Substitutions in a minibinder against a Mycoplasmopsis synoviae ribonuclease

Target, ribonuclease from Mycoplasmopsis synoviae: MADLKIYRDEAEIKKIYDKSKFVFGIDEVGVGEFFTPLIATAVYVPKDKLEILKNLGVKDSKLLSDEKIKKVFNDIKSHIQYASALISQKSYNILFTKFNANEIKFLAHAEAINNLRKKVKKSELLIIDAYVNSDPSFNKYYEKIIVSYKDLYGFSPWKEKIAILKKAESHYIEVAAASIVARYELLLQMQKMQEEFPKAKFNLASNKETLMLRDNFIKLYGKEKLPLVAKVVFKFKEDAKK

Starting minibinder: MKNPYENIDKLTAEDLAEWLDSLAADDDYEVAMALTFYINADDDLTGEEKERGEEVFRAARRRREQ

Co-folded model of the target and the binder:
């Protein structure tokens, strides 16, 4: 049984953060978009680099244009250590029949954290955006992913203190940096996908335009190739109606 | 059949083993890991079938780490 050290009170988290040298900020992209993989990133920022990142314009990635993301990533990459985990559209399509979206997100976060631990000797605090309302639900994800597959997949137990709070990227630069890296890597994946399917168009959404782009992709490349570029488990209302 | 991503719930244990073997042979560890998670989470598969998925994943991982 894992006794996770979870903290949700902002003032308490601030005190822990101020005493911690080795803080991992975690964020992800691609959760709600039909044509994207899911990418999670973990970032460590040495304490003497925090001011540099602020001066380089590190903010939540959704506040920045694609061009600004590329610039900021290139400016910060030498000042941080980071690692990512990608769950491709193919993998998402496999997992979704047995795992819900939050479990898959937890898996991506777990892999990113595990990958960063290989680069950073010590980890004291993990800062994660809140996507579940309760500690029992978070513990359930931890048991299902980390504990059940520890020996097979090389997951290490989470001994760190865990801060879970809403809008974590607005409060902690490590999380804002993670969002920038994740979005940069998403842009690279979308470019690679566009090069593989040059006649198709993709968007970063799950709306009416996305449905039209899906139908056009099927026309151009065939339905059997759609799972390579899309999370086909996403359903559109229009498909359910006549 | 031929599009396993949209019909995974209709695949037999033999179909899943063949797919996993193909992924391991291609060193596609990211998708192989996902399929192994799926196999181990399936309530209808036997312990032996789950063990086969773990064996293939471990073999593929060993080759990658060389």
């Amino acid at each position: 049984m894992a006794d996770l050290k979870i903290y949700r009170d902002e003032a308490e988290i601030k005190k822990i953060y101020d005493k911690s040298k080795f803080v991992f900020g975690i964020d992800e992209v691609g959760v709600g978009e039909f044509f994207t993989p899911l990418i999670a990133t973990a970032v460590y920022v040495p304490k003497d680099k925090l001011e540099i990142l602020k001066n380089l314009g590190v903010k939540d990635s959704k506040l920045l244009s694609d061009e600004k993301i590329k610039k900021v990533f290139n400016d910060i990459k030498s000042h941080i250590q980071y690692a990512s985990a990608l769950i491709s559209q193919k993998s998402y399509n496999i997992l979704f029949t047995k795992f819900n979206a939050n479990e898959i997100k937890f898996l991506a976060h777990a892999e990113a954290i595990n990958n960063l631990r290989k680069k950073v000797k010590k980890s004291e605090l993990l800062i994660i955006d809140a996507y579940v309302n309760s500690d029992p639900s978070f513990n359930k994800y931890y048991e299902k992913i980390i504990v059940s597959y520890k020996d097979l997949y090389g997951f290490s137990p989470w001994k760190e203190k865990i801060a879970i709070l809403k809008k974590a990227e607005s409060h902690y630069i490590e999380v804002a940096a993670a969002s920038i890296v994740a979005r940069y890597e998403l842009l690279l994946q979308m470019q690679k996908m566009q090069e593989e399917f040059p006649k198709a168009k993709f968007n970063l959404a799950s709306n009416k335009e996305t449905l039209m782009l899906r139908d056009n992709f099927i026309k151009l490349y065939g339905k059997e190739k759609l799972p390579l570029v899309a999370k086909v488990v996403f359903k559109f209302k229009e498909d359910a109606k006549k | 059949m031929k599009n396993p991503y949209e019909n995974i719930d209709k695949l037999t244990a033999e179909d899943l083993a063949e797919w996993l073997d193909s992924l391991a042979a291609d060193d596609d560890y990211e998708v192989a890991m996902a399929l192994t998670f799926y196999i181990n989470a399936d309530d209808d598969l036997t312990g032996e079938e789950k063990e086969r998925g773990e064996e293939v994943f471990r073999a593929a991982r060993r080759r990658r780490e060389q």

All structures and outcomes described here were computed, not measured.

1. The starting design served as the first template. Y38L replaced a binder tyrosine in helix 2 that lay against target I94 and K98. The candidate was far inferior by the score and was dropped. It could not be placed reliably on the target, perhaps because leucine lacked the ring's broad, flat surface.

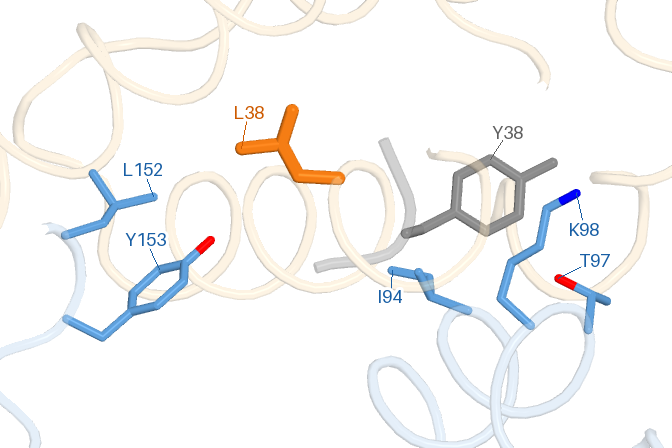
Y38L overlaid on the earlier design's pose, with the old side chain gray, the new one orange and target I94, T97, K98, L152 and Y153 blue. The close-ups each come from a single predicted structure, whose polar contacts are dashed; only those that persist from model to model count as bonds in the text.

2. I8T changed a loop residue touching target I94 and T97, while V31F changed a helix 2 residue touching target K90. Together they gave a large predicted loss. No dependable binding arrangement emerged. Added polarity at position 8 or crowding at 31 could have been responsible.

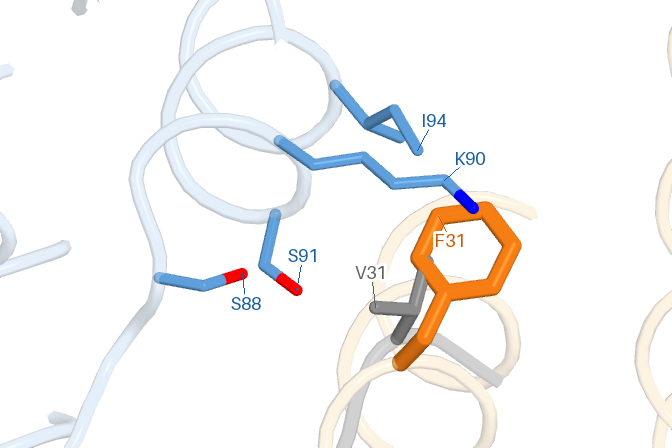
V31F with target S88, K90, S91 and I94.

3. M33K replaced a helix 2 methionine that rested on target Y153. The candidate was a better predicted binder and became the template. Lysine kept that contact and formed a salt bridge with target E111, although binder R61 lost its hydrogen bond to the backbone of target L152. The new charge pair probably outweighed that loss.

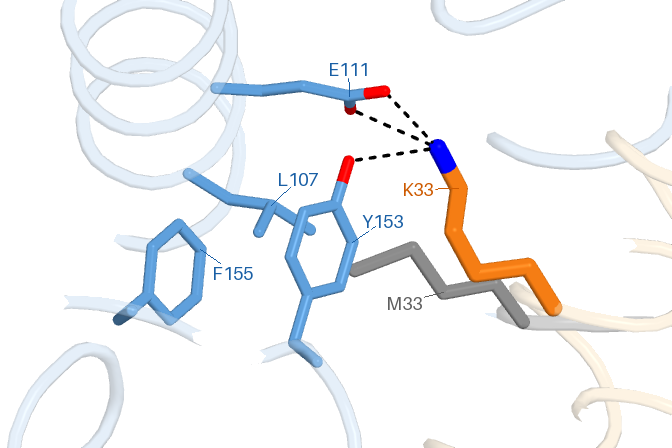
M33K with target L107, E111, Y153 and F155.

4. Y5Q altered a loop tyrosine contacting target K90, N93, I94 and P227, and W19H altered a helix 1 tryptophan contacting target I94. The pair was computed to be highly unfavorable. The binder's placement became uncertain, possibly because both substitutions reduced nonpolar cover around target I94.

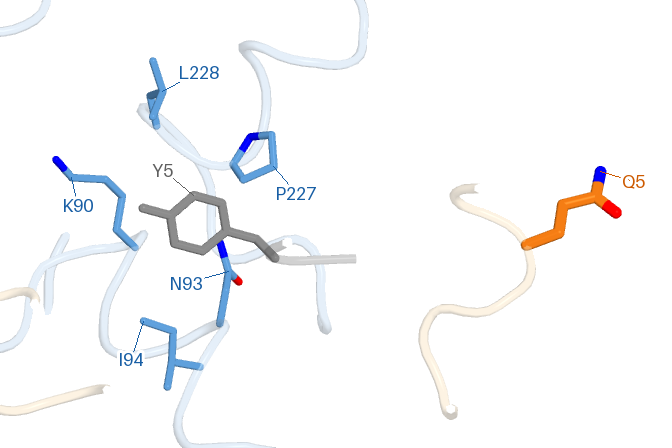
Y5Q overlaid on the earlier design's pose, with target K90, N93, I94, P227 and L228.

5. Y38Q put glutamine in place of the helix 2 ring beside target I94 and K98. A large predicted loss followed. Glutamine still touched both and hydrogen-bonded to target T97, while binder K33 gained a backbone hydrogen bond with target Y153. These polar additions apparently could not replace aromatic packing.

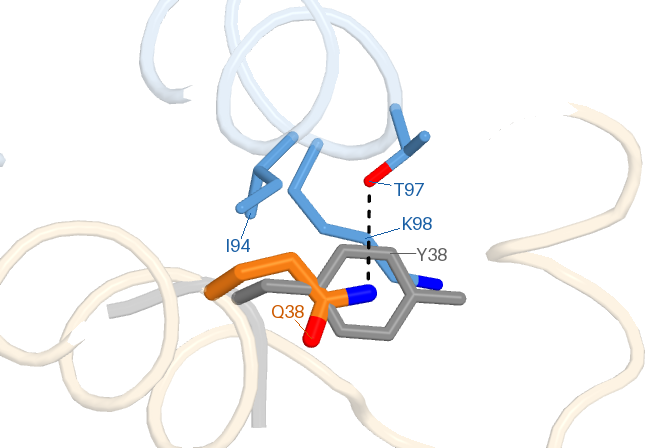
Y38Q with target I94, T97 and K98.

6. V31A and L35Q changed helix 2 residues that leaned on target K90 and I94, respectively. This candidate was a much poorer predicted binder. Its position on the target was unresolved. Loss of hydrophobic surface was a plausible cause, but neither substitution was tested alone.

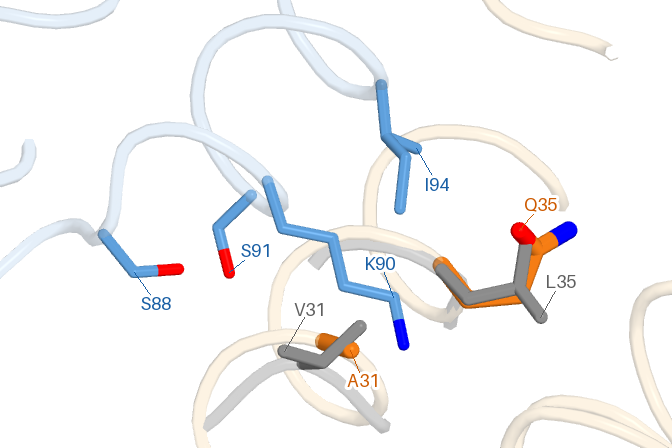
V31A and L35Q with target S88, K90, S91 and I94.

7. D28L replaced the loop aspartate that formed a salt bridge with target K90. By the score, the result was far inferior to the template. No reliable complex was predicted, which suggested that the charge pair helped orient the binder.

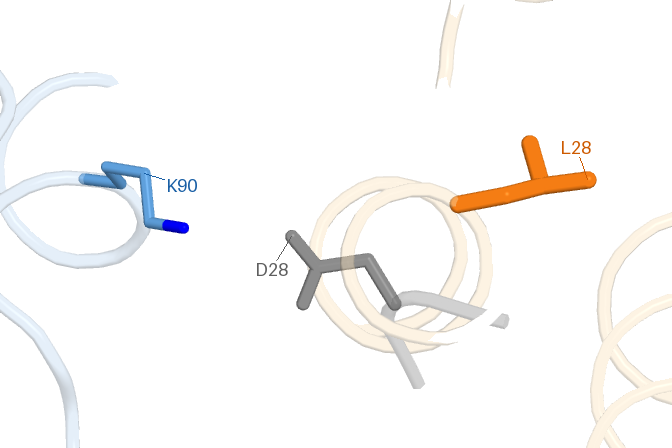
D28L with target K90.

8. Y5F removed only the hydroxyl from the loop tyrosine lying against target K90, N93, I94 and P227. The predicted loss was large. The candidate had no well-defined placement. The hydroxyl seemed to matter, though the contacts did not explain why, since it had shown no hydrogen bond to the target.

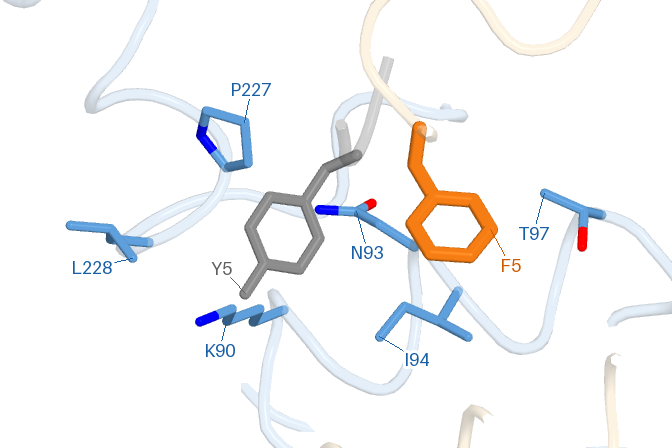
Y5F with target K90, N93, I94, T97, P227 and L228.

9. E6V changed a loop glutamate that only grazed target K223 and P227. It was computed to be strongly unfavorable. Valine settled against target P227, so the contacts offered no clear explanation. A branched, nonpolar residue may have suited the loop poorly.

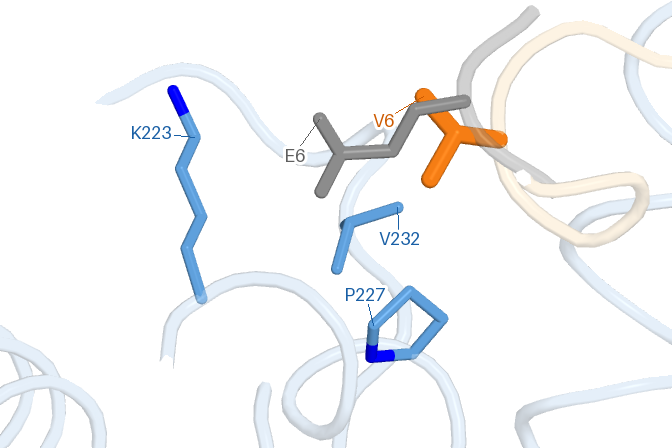
E6V with target K223, P227 and V232.

10. D28Y put an aromatic ring in place of the loop aspartate paired with target K90. The candidate was a far poorer predicted binder. As with leucine, its placement was uncertain. Both replacements were larger and uncharged, consistent with a need for a compact acid here.

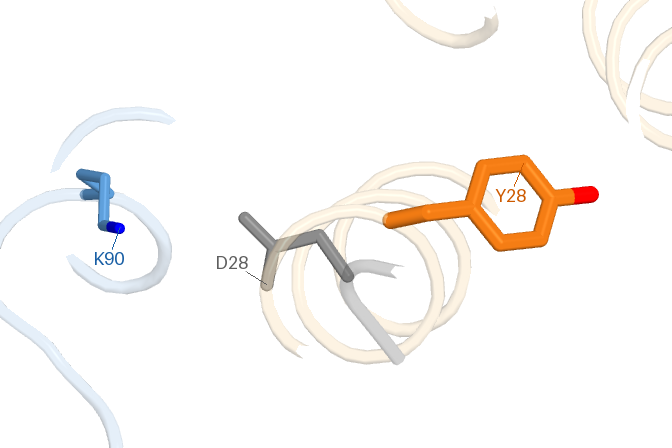
D28Y with target K90.

11. D42E lengthened a loop acid that touched target K98 and formed a salt bridge with it. The score was essentially unchanged, and the template kept aspartate. Glutamate preserved both interactions, so the extra length appeared to be tolerated.

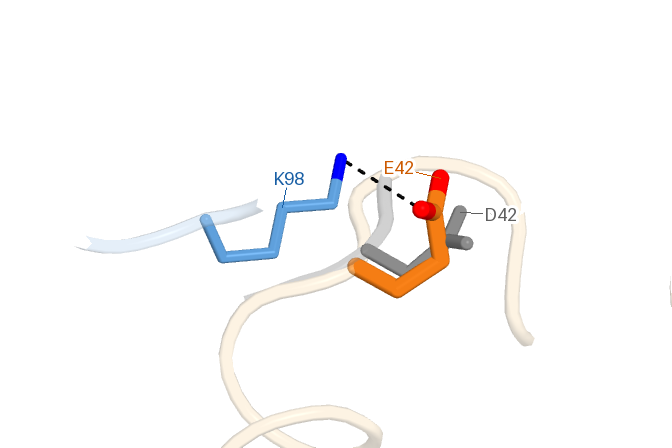
D42E with target K98.

12. F37L replaced a helix 2 phenylalanine that sat among target F99, L107, Y149 and Y153 and shared a backbone hydrogen bond with Y149. The candidate was superior by the score and became the template, with K33 retained. Leucine contacted target L95, F99, Y149, L152 and Y153. The hydrogen bond and the L107 contact disappeared, and binder E54 no longer touched target L152. A smaller aliphatic side chain may have fitted this hydrophobic pocket more comfortably.

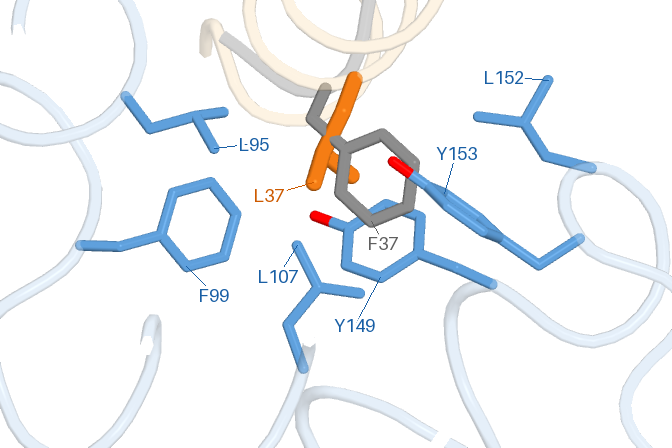
F37L with target L95, F99, L107, Y149, L152 and Y153.

13. Y5E changed the loop tyrosine touching target K90, I94 and P227, and K33R changed the helix 2 lysine that paired with target E111 and rested on Y153. The combination brought a large predicted loss. It yielded no trustworthy binding geometry. Earlier results at position 5 made Y5E the likelier cause, but arginine's own effect remained unknown.

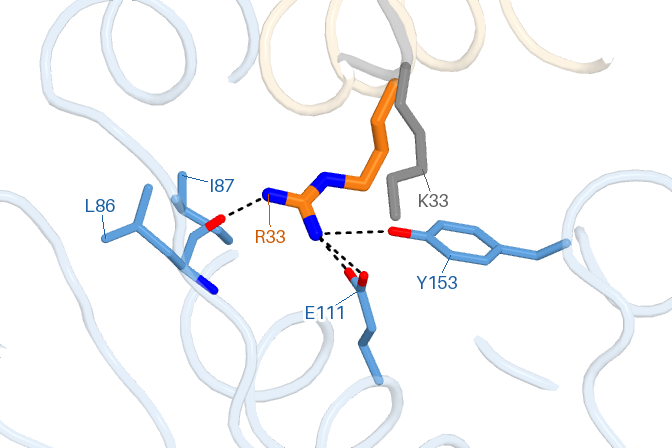
K33R with target L86, I87, E111 and Y153.

14. D42F exchanged the loop aspartate salt-bridged to target K98 for phenylalanine. This was computed to be very unfavorable. The ring still touched K98 but could not pair with its charge. The lost bridge, a bulky nonpolar group in the loop, or both may have been costly.

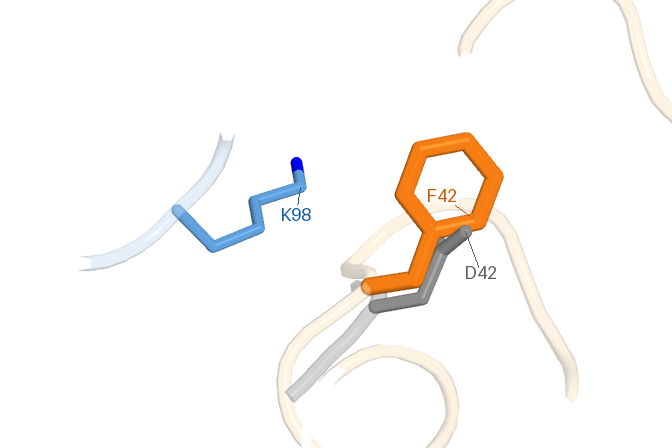
D42F with target K98.

15. L37M changed the helix 2 leucine amid target L95, F99, Y149, L152 and Y153, and D42N neutralized the loop acid paired with target K98. The result was a predicted gain, and both substitutions entered the template. Methionine reached target L107 and left L152, keeping the other contacts, while asparagine touched K98 without a salt bridge. Binder K33 also gained contact with target L152, and binder N40 hydrogen-bonded to target Y149. Flexible methionine may have filled the pocket better, though neither substitution could be credited alone. The bridge to K98 appeared dispensable in this setting.

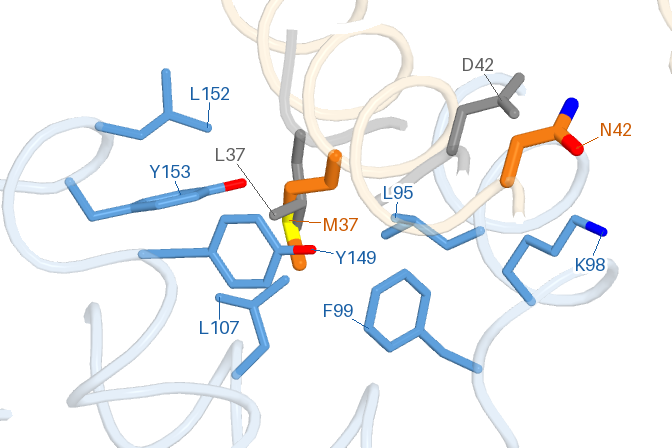
L37M and D42N with target L95, K98, F99, L107, Y149, L152 and Y153.

16. T36I altered a helix 2 residue touching target L152, and E54R reversed a helix 3 charge that had no consistent target contact. The candidate scored about level with the template and was not adopted. Isoleucine kept the L152 contact, and arginine found no stable partner. Binder E6 gained contact with target P227 and V232, and binder A34 with target I94. Meanwhile, binder L35 left I94, and binder N40 lost its hydrogen bond to target Y149. These shifts may have cancelled out.

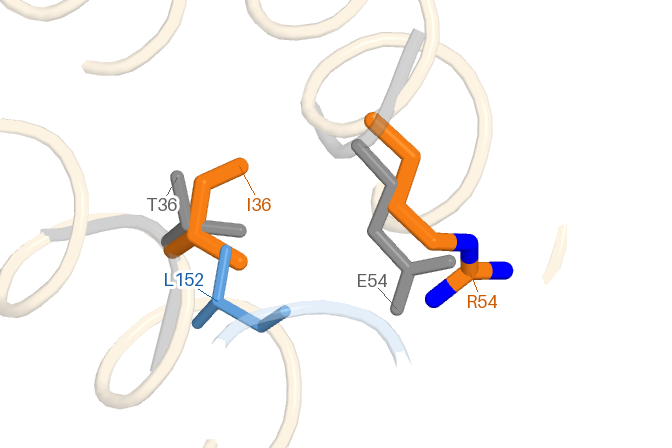
T36I and E54R with target L152.

17. Y38F removed the hydroxyl from the helix 2 tyrosine beside target I94 and K98. Predicted binding stayed about the same, and the template was kept. Phenylalanine maintained both contacts and also touched target T97. Set beside the leucine and glutamine results, this suggested that the ring was the important feature.

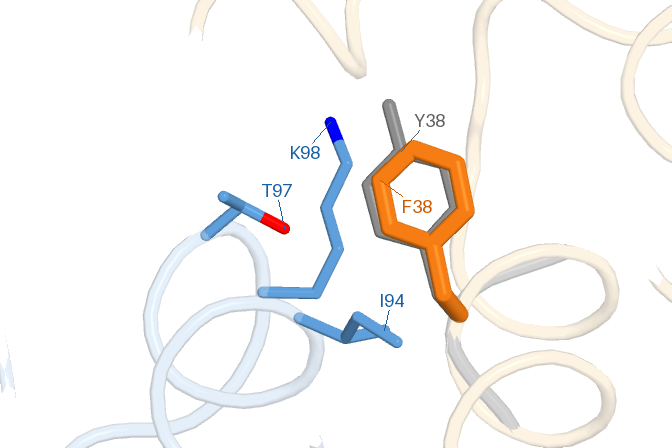
Y38F with target I94, T97 and K98.

The best design was candidate 15, which carried M33K, F37M and D42N relative to the start and was a far better predicted binder.

Final sequence: MKNPYENIDKLTAEDLAEWLDSLAADDDYEVAKALTMYINANDDLTGEEKERGEEVFRAARRRREQ

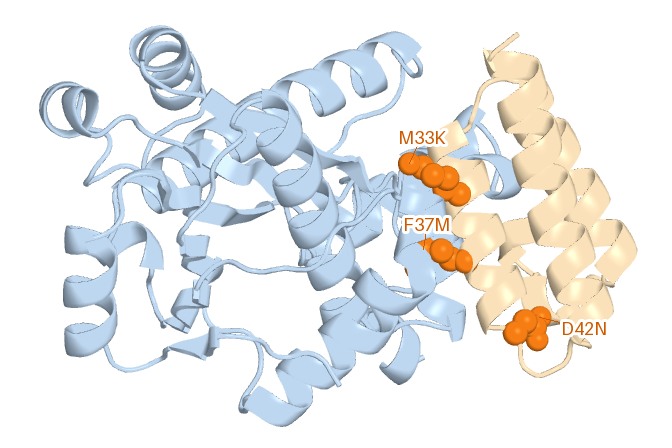
The final complex, with the target pale blue, the binder pale orange and the side chains that differ from the start as orange spheres.

The predictions favored an interface built around binder helix 2. At position 37, an aliphatic side chain suited the pocket formed by target L95, F99, L107, Y149 and Y153: leucine was superior to phenylalanine, and methionine paired with N42 scored better still. Binder position 33 favored lysine facing target E111, and position 38 an aromatic ring against target I94 and K98. Near target K90, the predictions favored keeping binder Y5, hydroxyl included, and the acidic D28. Binder E30 hydrogen-bonded to target S88 and S91 but was never varied. Position 42 accepted the polar residues aspartate, glutamate and, alongside M37, asparagine.

The predictions argued against bulky uncharged residues at binder position 28, phenylalanine at 5 or 42, valine at 6 and loss of the ring at 38. They also favored keeping binder I8, W19, V31 and L35 as hydrophobic cover around target K90 and I94, although that evidence came only from paired substitutions.